# Shaping a minibinder against ribonuclease VapC

The surface this binder covers on ribonuclease VapC, from Rhizobiaceae, is made of two helical stretches and neighbouring loops. It mixes acidic and basic side chains with several hydrophobic ones.

Target sequence: MRFMLDTNIVSAIVRDPRGKVFERLAEVGEQNVFISIITHGEVWYGVKKNGSEELARKVAAVTRRFYVAPLNLPVDQRYADIRQALRQGKNIGPNDLWIAAHALVLDAVLVTNNESEFSRVPGLKIENWLR

Starting binder, 66 residues in three helices: SEKEKDEKAEKIAEEVYEKYEKLKDKLPKYELVKELKKILDKNEKSYSKKGKDFLDDYLIYLYFNI

Here is the predicted structure of the unmutated complex.
């Protein structure tokens, strides 16, 4: 079983390596964990926005250990399907919609603390390692 | 003093390494991490914020090099 971590979960590992998220990572094994290239970009945007060299070093130390999955076909088709299916109701963030499509195509469990948003995506398997 | 806390952080890292060496071939990764974390939490008052960052980085290092 493979787990795709979202931005908040990656941030939690960086901020608190003794916390629940890192403990769960150790339990499932880091070889079964990866991130979307979308998440990798969001994490690095947060680093560049912050400007701290120390934060950059910590983020690099953690994220270099994870496989960064590229967006390949047919993630684009899944994205379009989900966007169409959810066009009524509350908006899903654009990057979150790409992340959801990515997890579905790769048949991965999405690890997130934003259960309310992602639970709207049909067929998406979700875990929350912060709870 | 800050010097004393830095020296204690180094001694705590030595304790963590000794436990890691003793148990790395006997416990699954998950259980080993829990044991190492106990050492860090037990000694939390003995090290500064800088010491905490060092020890947290060391825990990550050991985890990824098991």
């Amino acid at each position: 079983m493979r787990f795709m971590l979202d931005t908040n979960i990656v941030s939690a590992i960086v901020r608190d390596p003794r916390g629940k998220v890192f403990e769960r990572l150790a339990e499932v094994g880091e070889q079964n964990v990866f991130i979307s290239i979308i998440t990798h970009g969001e994490v690095w945007y947060g680093v560049k926005k912050n400007g701290s060299e120390e934060l950059a070093r910590k983020v690099a130390a953690v994220t270099r250990r994870f496989y960064v999955a590229p967006l390949n076909l047919p993630v684009d088709q899944r994205y379009a399907d989900i966007r169409q299916a959810l066009r009524q109701g509350k908006n899903i963030g654009p990057n979150d919609l790409w992340i959801a499509a990515h997890a579905l195509v790769l048949d991965a469990v999405l690890v997130t603390n934003n259960e309310s948003e992602f639970s709207r995506v049909p067929g998406l398997k979700i875990e929350n390692w912060l709870r | 003093s800050e010097k004393e806390k830095d020296e204690k952080a180094e001694k705590i890292a030595e304790e963590v390494y000794e436990k890691y060496e003793k148990l790395k071939d006997k416990l699954p990764k998950y259980e080993l991490v829990k044991e190492l974390k106990k050492i860090l939490d037990k000694n939390e008052k003995s090290y500064s914020k800088k010491g905490k960052d060092f020890l947290d980085d060391y825990l990550i290092y050991l985890y990824f090099n098991i």

All structures and outcomes here are computed, not measured: each change in binding is a prediction model's assessment of that variant's interface. Every step makes two mutations in the binder and compares the result with the current lead, the best design so far. The starting binder has no reliably predicted position on the target, so its contacts are unknown.

## The binder's second and third helices

Are Tyr30→Trp and Tyr63→Lys beneficial, detrimental or neutral? The first enlarges an aromatic ring on helix 2, and the second trades one on helix 3 for a flexible, positive chain.

Detrimental, by prediction. The variant also lacks a reliable pose, so no contacts explain the drop. The starting binder remains the current lead.

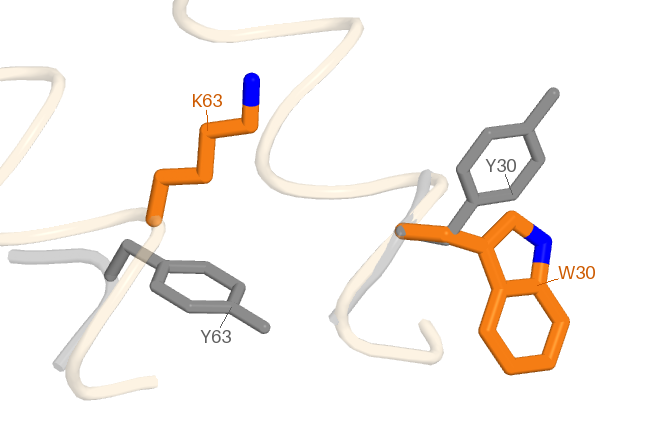
Tyr30→Trp and Tyr63→Lys with the designs overlaid and no target residue near enough to draw; close-ups show old side chains in gray, new ones in orange and target residues in blue. Throughout, dashed lines are the polar contacts of just the one model drawn; the text goes by what most predictions agree on, which may be fewer bonds.

Consider Leu55→Met and Asp56→His, which make one hydrophobic side chain on helix 3 more flexible and replace the acid beside it with a ring. Do they raise, lower or preserve binding?

They lower predicted binding and are dropped. Losing the negative charge may matter, but the model offers no dependable complex in which to check.

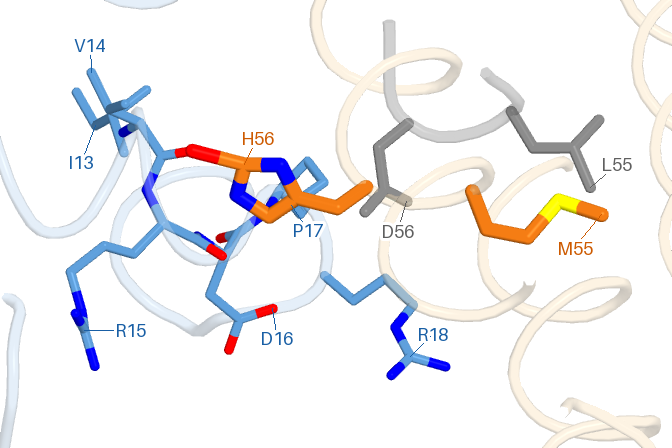
Leu55→Met and Asp56→His, shown with target residues Ile13 through Arg18.

Do Tyr47→Asp, in the loop before helix 3, and Tyr63→Met give the target a stronger partner? Each removes an aromatic ring and its hydroxyl.

No, a weaker one is predicted, and the lead stands. Neither replacement offers tyrosine's broad, flat face, though with the pose uncertain that is only a possible cause.

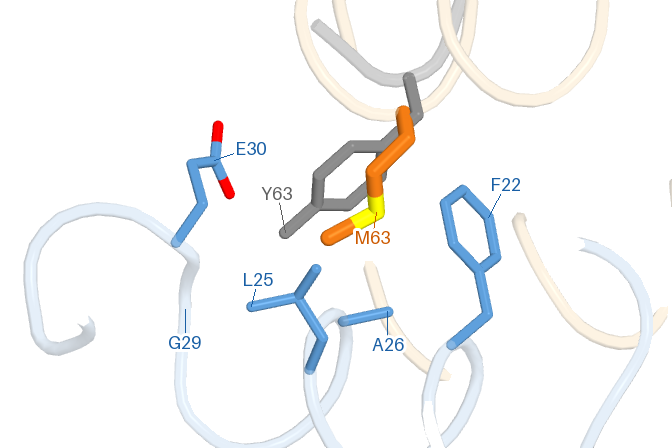
Tyr63→Met, shown with target Phe22, Leu25, Ala26 and Glu30.

How do Asp56→Tyr and Asn65→Leu rate? Both put larger, more hydrophobic side chains at polar positions on helix 3.

Most likely harmful to predicted binding, so neither is kept. The added hydrophobic surface does not settle the binder onto the target.

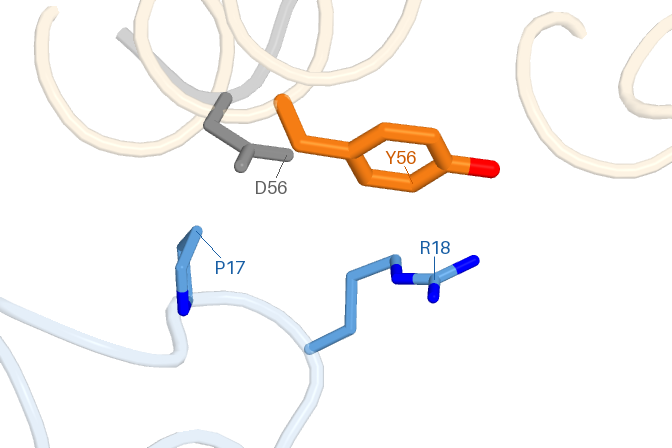
Asp56→Tyr, shown with target Pro17 and Arg18.

Which label fits Asp53→Leu with Phe64→Glu: beneficial, detrimental or neutral? Together they move a negative charge from early in helix 3 to its far end, at the cost of an aromatic ring.

The prediction is detrimental, and the pair is set aside. Glutamate is a poor substitute wherever phenylalanine packs, but the placement is too uncertain to confirm that reason.

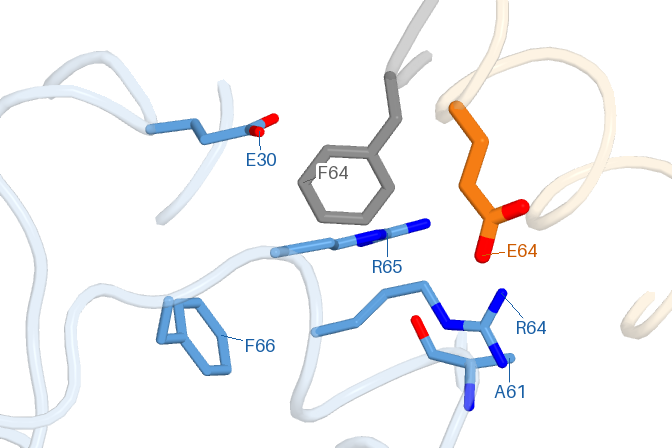
Phe64→Glu, shown with target Glu30, Ala61, Arg64, Arg65 and Phe66.

Take Tyr30→Phe and Leu40→Asp, which remove a hydroxyl from helix 2 and turn one of its hydrophobic positions acidic. Does binding rise, fall or hold?

It is predicted to fall, leaving the lead unchanged. Aspartate favors helices less than leucine does and is costly to bury, which could contribute, though no trustworthy pose emerges.

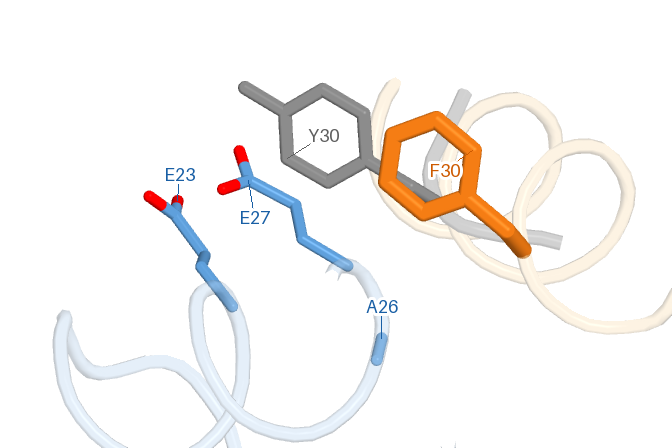
Tyr30→Phe, shown with target Glu23, Ala26 and Glu27.

Would Asp56→Glu and Phe64→Ile make a stronger partner? On helix 3, the acid grows by one carbon and the aromatic ring becomes a branched hydrophobic group.

No, the model expects a weaker one, again without a clear pose, and both are discarded. Keeping each residue's broad chemical class is evidently no guarantee of keeping its contribution.

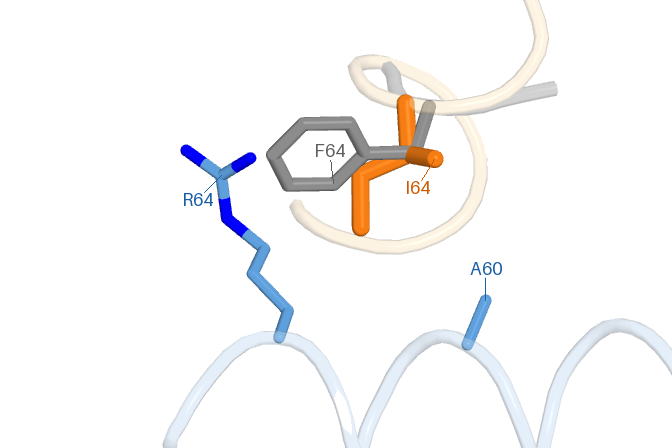
Phe64→Ile with the designs overlaid, shown with target Ala60 and Arg64.

What rating suits Tyr30→His with Phe64→Glu? Helix 2 receives a smaller, more polar ring, and helix 3 an acid in place of a ring.

Probably harmful, according to the prediction, and the lead stays. Phe64→Glu has now fared poorly with two different companions, which casts suspicion on it without isolating it. The pose remains unresolved.

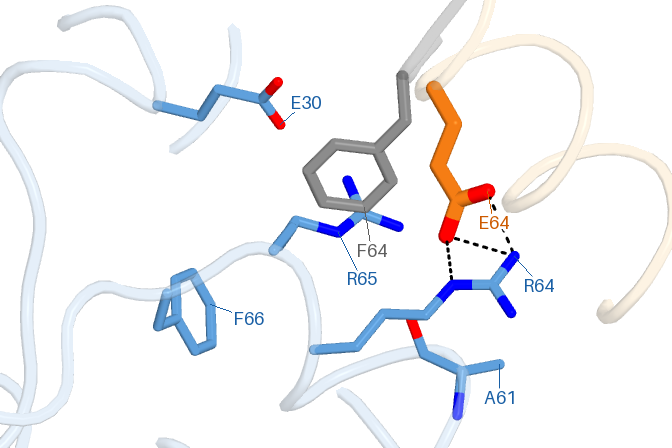
Phe64→Glu, shown with target Glu30, Ala61 and Arg64 through Phe66.

Are Asp53→Lys and Ile60→Arg beneficial, detrimental or neutral? They make helix 3 considerably more positive, reversing one charge and replacing a compact hydrophobic group.

Detrimental in the model, so they go no further. The target's own arginines and lysines might repel the added charge, but there are no reliable contacts to support this.

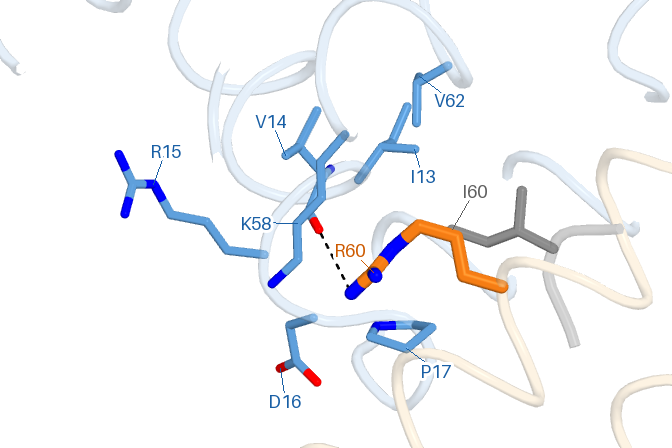
Ile60→Arg, shown with target Ile13 through Pro17, Lys58 and Val62.

Consider Lys29→Pro, at the start of helix 2, and Leu59→Ala, in helix 3. One removes a charge and stiffens the backbone, while the other shrinks a hydrophobic side chain. Is binding raised, lowered or preserved?

Predicted binding is lowered, and the starting binder stays in front. Lost packing or a lost charge pairing could be responsible, but the uncertain pose cannot distinguish them.

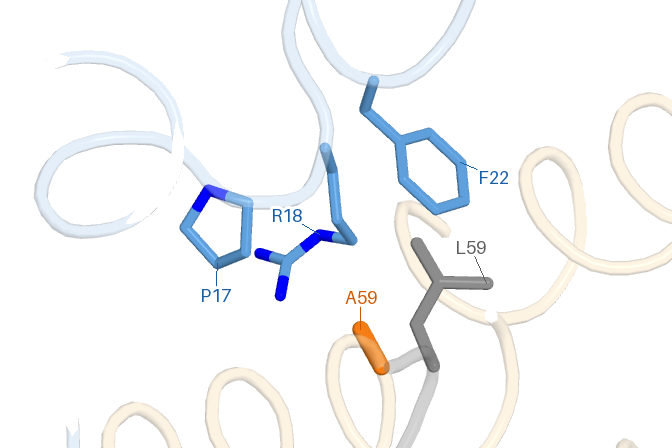
Leu59→Ala, shown with target Pro17, Arg18 and Phe22.

## Around the target's Arg18

Do Tyr20→Ala and Asp41→Asn give the target a stronger partner? The first cuts a large ring from helix 1, and the second turns an acid on helix 2 into a neutral amide. Neither original residue has known contacts.

Yes, a far stronger one is predicted, now with a confident pose, and it becomes the current lead. Binder Asn41 hydrogen-bonds to target Arg18, while binder Ala20 makes no lasting contact with the target.

The amide suits an arginine neighbour, but aspartate could pair with arginine too, so this bond does not fully explain the gain. Removing the tyrosine may change how the binder's helices sit together. Neither mutation can take sole credit.

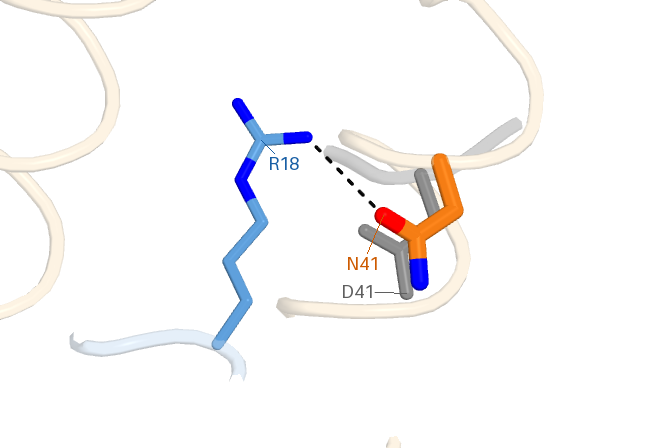
Asp41→Asn, shown with target Arg18.

## From the target's Pro17 to Glu30

How do Leu59→Val and Phe64→Ile rate? In the current lead, binder Leu59 rests against target Pro17 and Phe22. Binder Phe64 lies against target Glu30 and Arg65, and forms a backbone hydrogen bond with the latter.

Most likely very harmful: predicted binding drops sharply, and the lead is retained. The variant loses its defined pose. Both replacements are smaller and branch close to the backbone, so they may fail to reach the same surfaces and may also weaken the helix.

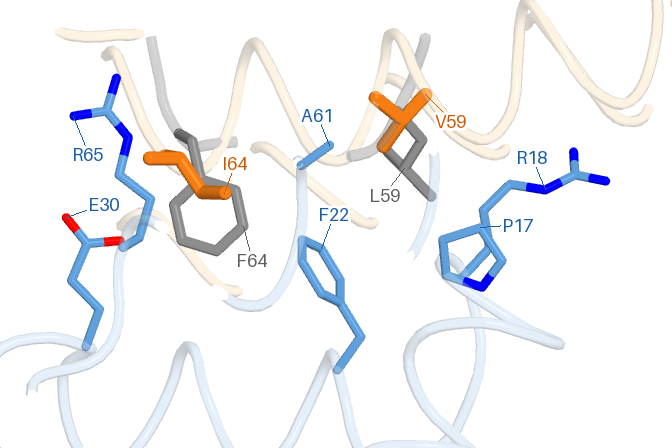
Leu59→Val and Phe64→Ile, shown with target Pro17, Arg18, Phe22, Glu30, Ala61 and Arg65.

Which label fits Lys29→Val with Tyr30→Met: beneficial, detrimental or neutral? Binder Lys29 forms a salt bridge with target Glu30, and binder Tyr30 leans on target Ala26 and Glu27.

Strongly detrimental, by prediction, so both are rejected. The model no longer places the binder with confidence. Valine cannot make the salt bridge, and methionine lacks a flat ring to lay against the target helix. Either loss, or both, could loosen this end of helix 2.

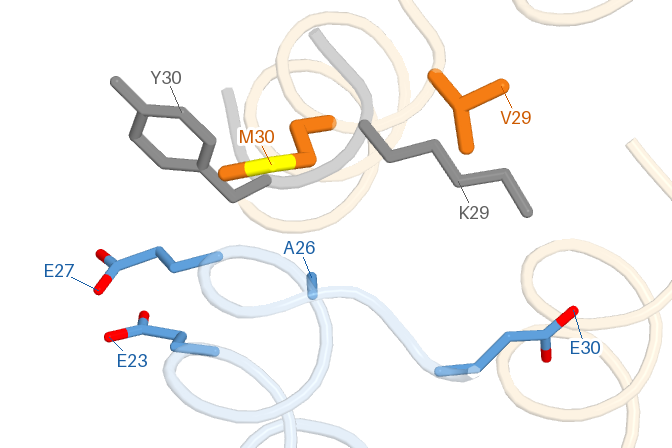
Lys29→Val and Tyr30→Met, shown with target Glu23, Ala26, Glu27 and Glu30.

## The target's Asp16 loop and the adjoining helices

Consider Lys52→Arg and Asn65→Ser, both on helix 3. Binder Lys52 only grazes target Arg18, and binder Asn65 hydrogen-bonds to target Arg65. Do the mutations raise, lower or preserve binding?

They roughly preserve predicted binding, and the lead is unchanged. Binder Arg52 forms a salt bridge with target Asp16 and lies against target Arg18, bringing two positive charges close together. Binder Ser65 has no persistent contact. The new salt bridge may be offset by the repulsion and the lost hydrogen bond, or each effect may simply be small.

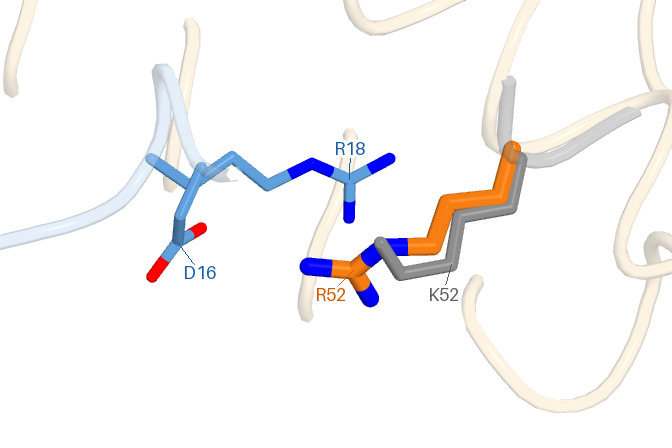
Lys52→Arg, shown with target Asp16 and Arg18.

Would Val33→Tyr with Lys52→Arg make a stronger partner? Binder Val33, on helix 2, touches target Phe22, while binder Lys52 just brushes target Arg18.

Yes, the model predicts a much stronger one, and both mutations enter the current lead. Binder Tyr33 spreads across target Phe22, Glu23 and Ala26 and hydrogen-bonds to the backbone of target Pro17. Binder Arg52 again lies against the like-charged target Arg18, this time without the salt bridge. Elsewhere, binder Tyr30 gains a hydrogen bond to target Glu23, and binder Leu59 loses contact with target Phe22.

Tyrosine seems to suit this spot because its ring covers more of the helix than valine can while its hydroxyl reaches the loop. It is the likelier source of the gain, since Lys52→Arg brought no net improvement in its other pairing, but it is not tested alone.

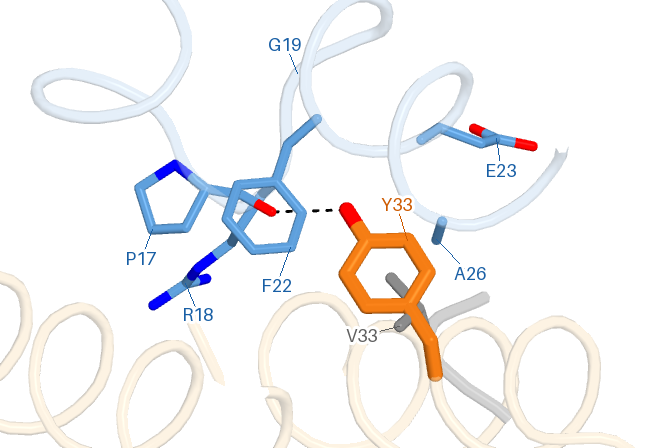
Val33→Tyr, shown with target Pro17, Arg18, Gly19, Phe22, Glu23 and Ala26.

## The binder's first helix and the loop after it

What rating suits Lys22→Glu with Pro28→Ser? One reverses a charge on helix 1, and the other frees the backbone just before helix 2. Neither original residue keeps regular contact with the target.

Most likely very harmful, with far weaker predicted binding, and neither is kept. The confident pose disappears, which direct contacts do not explain. The proline may position helix 2, or the charge reversal may disturb interactions within the binder.

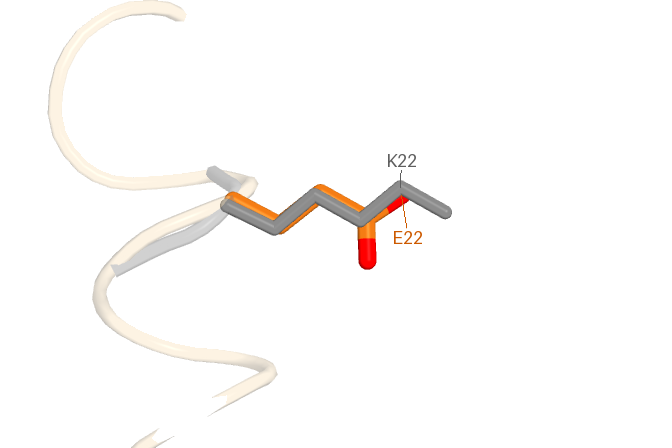
Lys22→Glu with the designs overlaid and no target residue near enough to draw.

## Along the target's Phe22 helix

Are Lys29→Arg and Tyr63→Asp beneficial, detrimental or neutral? Binder Lys29 pairs with target Glu30. Binder Tyr63 hydrogen-bonds to that same glutamate and nestles against it and target Phe22 and Ala26.

Severely detrimental in the prediction, so the lead holds. The variant has no dependable pose. Arginine keeps the positive charge, which makes aspartate the likelier culprit: it gives up the ring's packing and would put an acid beside target Glu30. Lysine and methionine at binder position 63 also appear in poorer designs, consistent with a need for the ring.

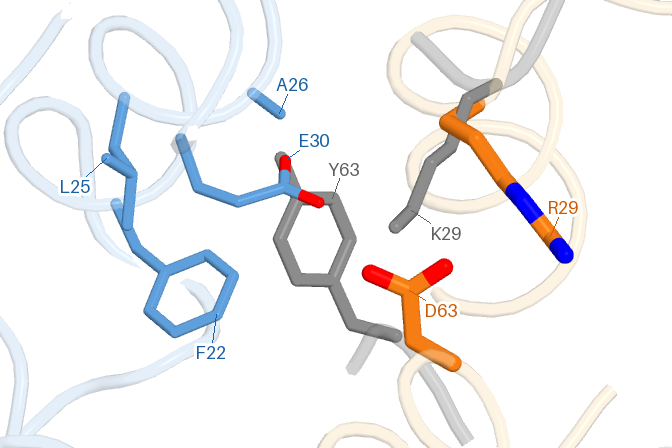
Lys29→Arg and Tyr63→Asp with the designs overlaid, shown with target Phe22, Leu25, Ala26 and Glu30.

Take Tyr30→Phe and Tyr33→Asp. Binder Tyr30 hydrogen-bonds to target Glu23 and contacts it along with target Ala26 and Glu27. Binder Tyr33 covers target Phe22, Glu23 and Ala26 and bonds to the backbone of target Pro17. Does binding rise, fall or hold?

It is predicted to fall steeply, and the pair is discarded. The binder's placement becomes uncertain again. Phenylalanine lacks the hydroxyl that bonds to target Glu23, while aspartate removes a ring and would bring negative charge near that glutamate. The second change looks more disruptive, but their effects cannot be separated.

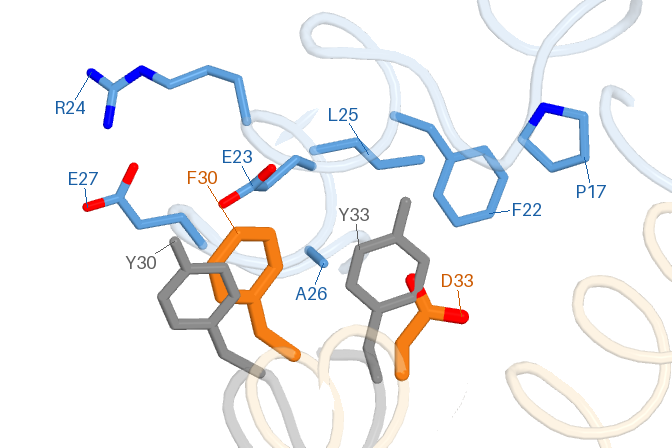
Tyr30→Phe and Tyr33→Asp with the designs overlaid, shown with target Pro17 and Phe22 through Glu27.

## What this target wants from a binder

The best design overall carries Tyr20→Ala, Val33→Tyr, Asp41→Asn and Lys52→Arg. It has a confidently modelled interface and far better predicted binding than the starting binder.

Final binder: SEKEKDEKAEKIAEEVYEKAEKLKDKLPKYELYKELKKILNKNEKSYSKKGRDFLDDYLIYLYFNI

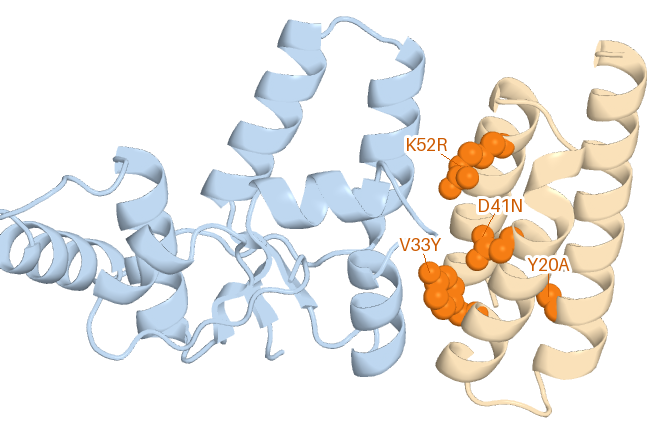
The final complex, with the target in pale blue, the binder in pale orange and the side chains that differ from the start as orange spheres.

The predictions favor tyrosines at binder positions 30, 33 and 63. Their rings cover the target helix around Phe22 and Ala26, and they hydrogen-bond to target Glu23, the Pro17 backbone and Glu30, respectively. Positive side chains complement the nearby acids, with binder Lys29 meeting target Glu30 and binder Lys37 meeting target Glu23.

On helix 3, the model favors full-sized hydrophobic groups: binder Leu59 and Ile60 against target Pro17, and binder Ile60 and Phe64 against target Val62. Binder Phe64 also reaches target Glu30 and Arg65.

Target Arg18 takes mostly polar partners, with hydrogen bonds from binder Lys37, Asn41 and Tyr47, a salt bridge from binder Asp56 and packing from binder Leu40. Binder positions 52 and 65 appear more tolerant. Binder Asp53 and Asp57 sit near the like-charged target Glu54, but Asp57 also pairs with target Lys58, and both designs replacing Asp53 fare worse.

Because every mutation comes with a partner, advice on any one position is an inference. The predictions argue against shrinking the hydrophobic contacts or replacing the interface rings, especially with acids. They also favor keeping binder Ala20, Lys22 and Pro28, which may support the interface without steadily touching the target.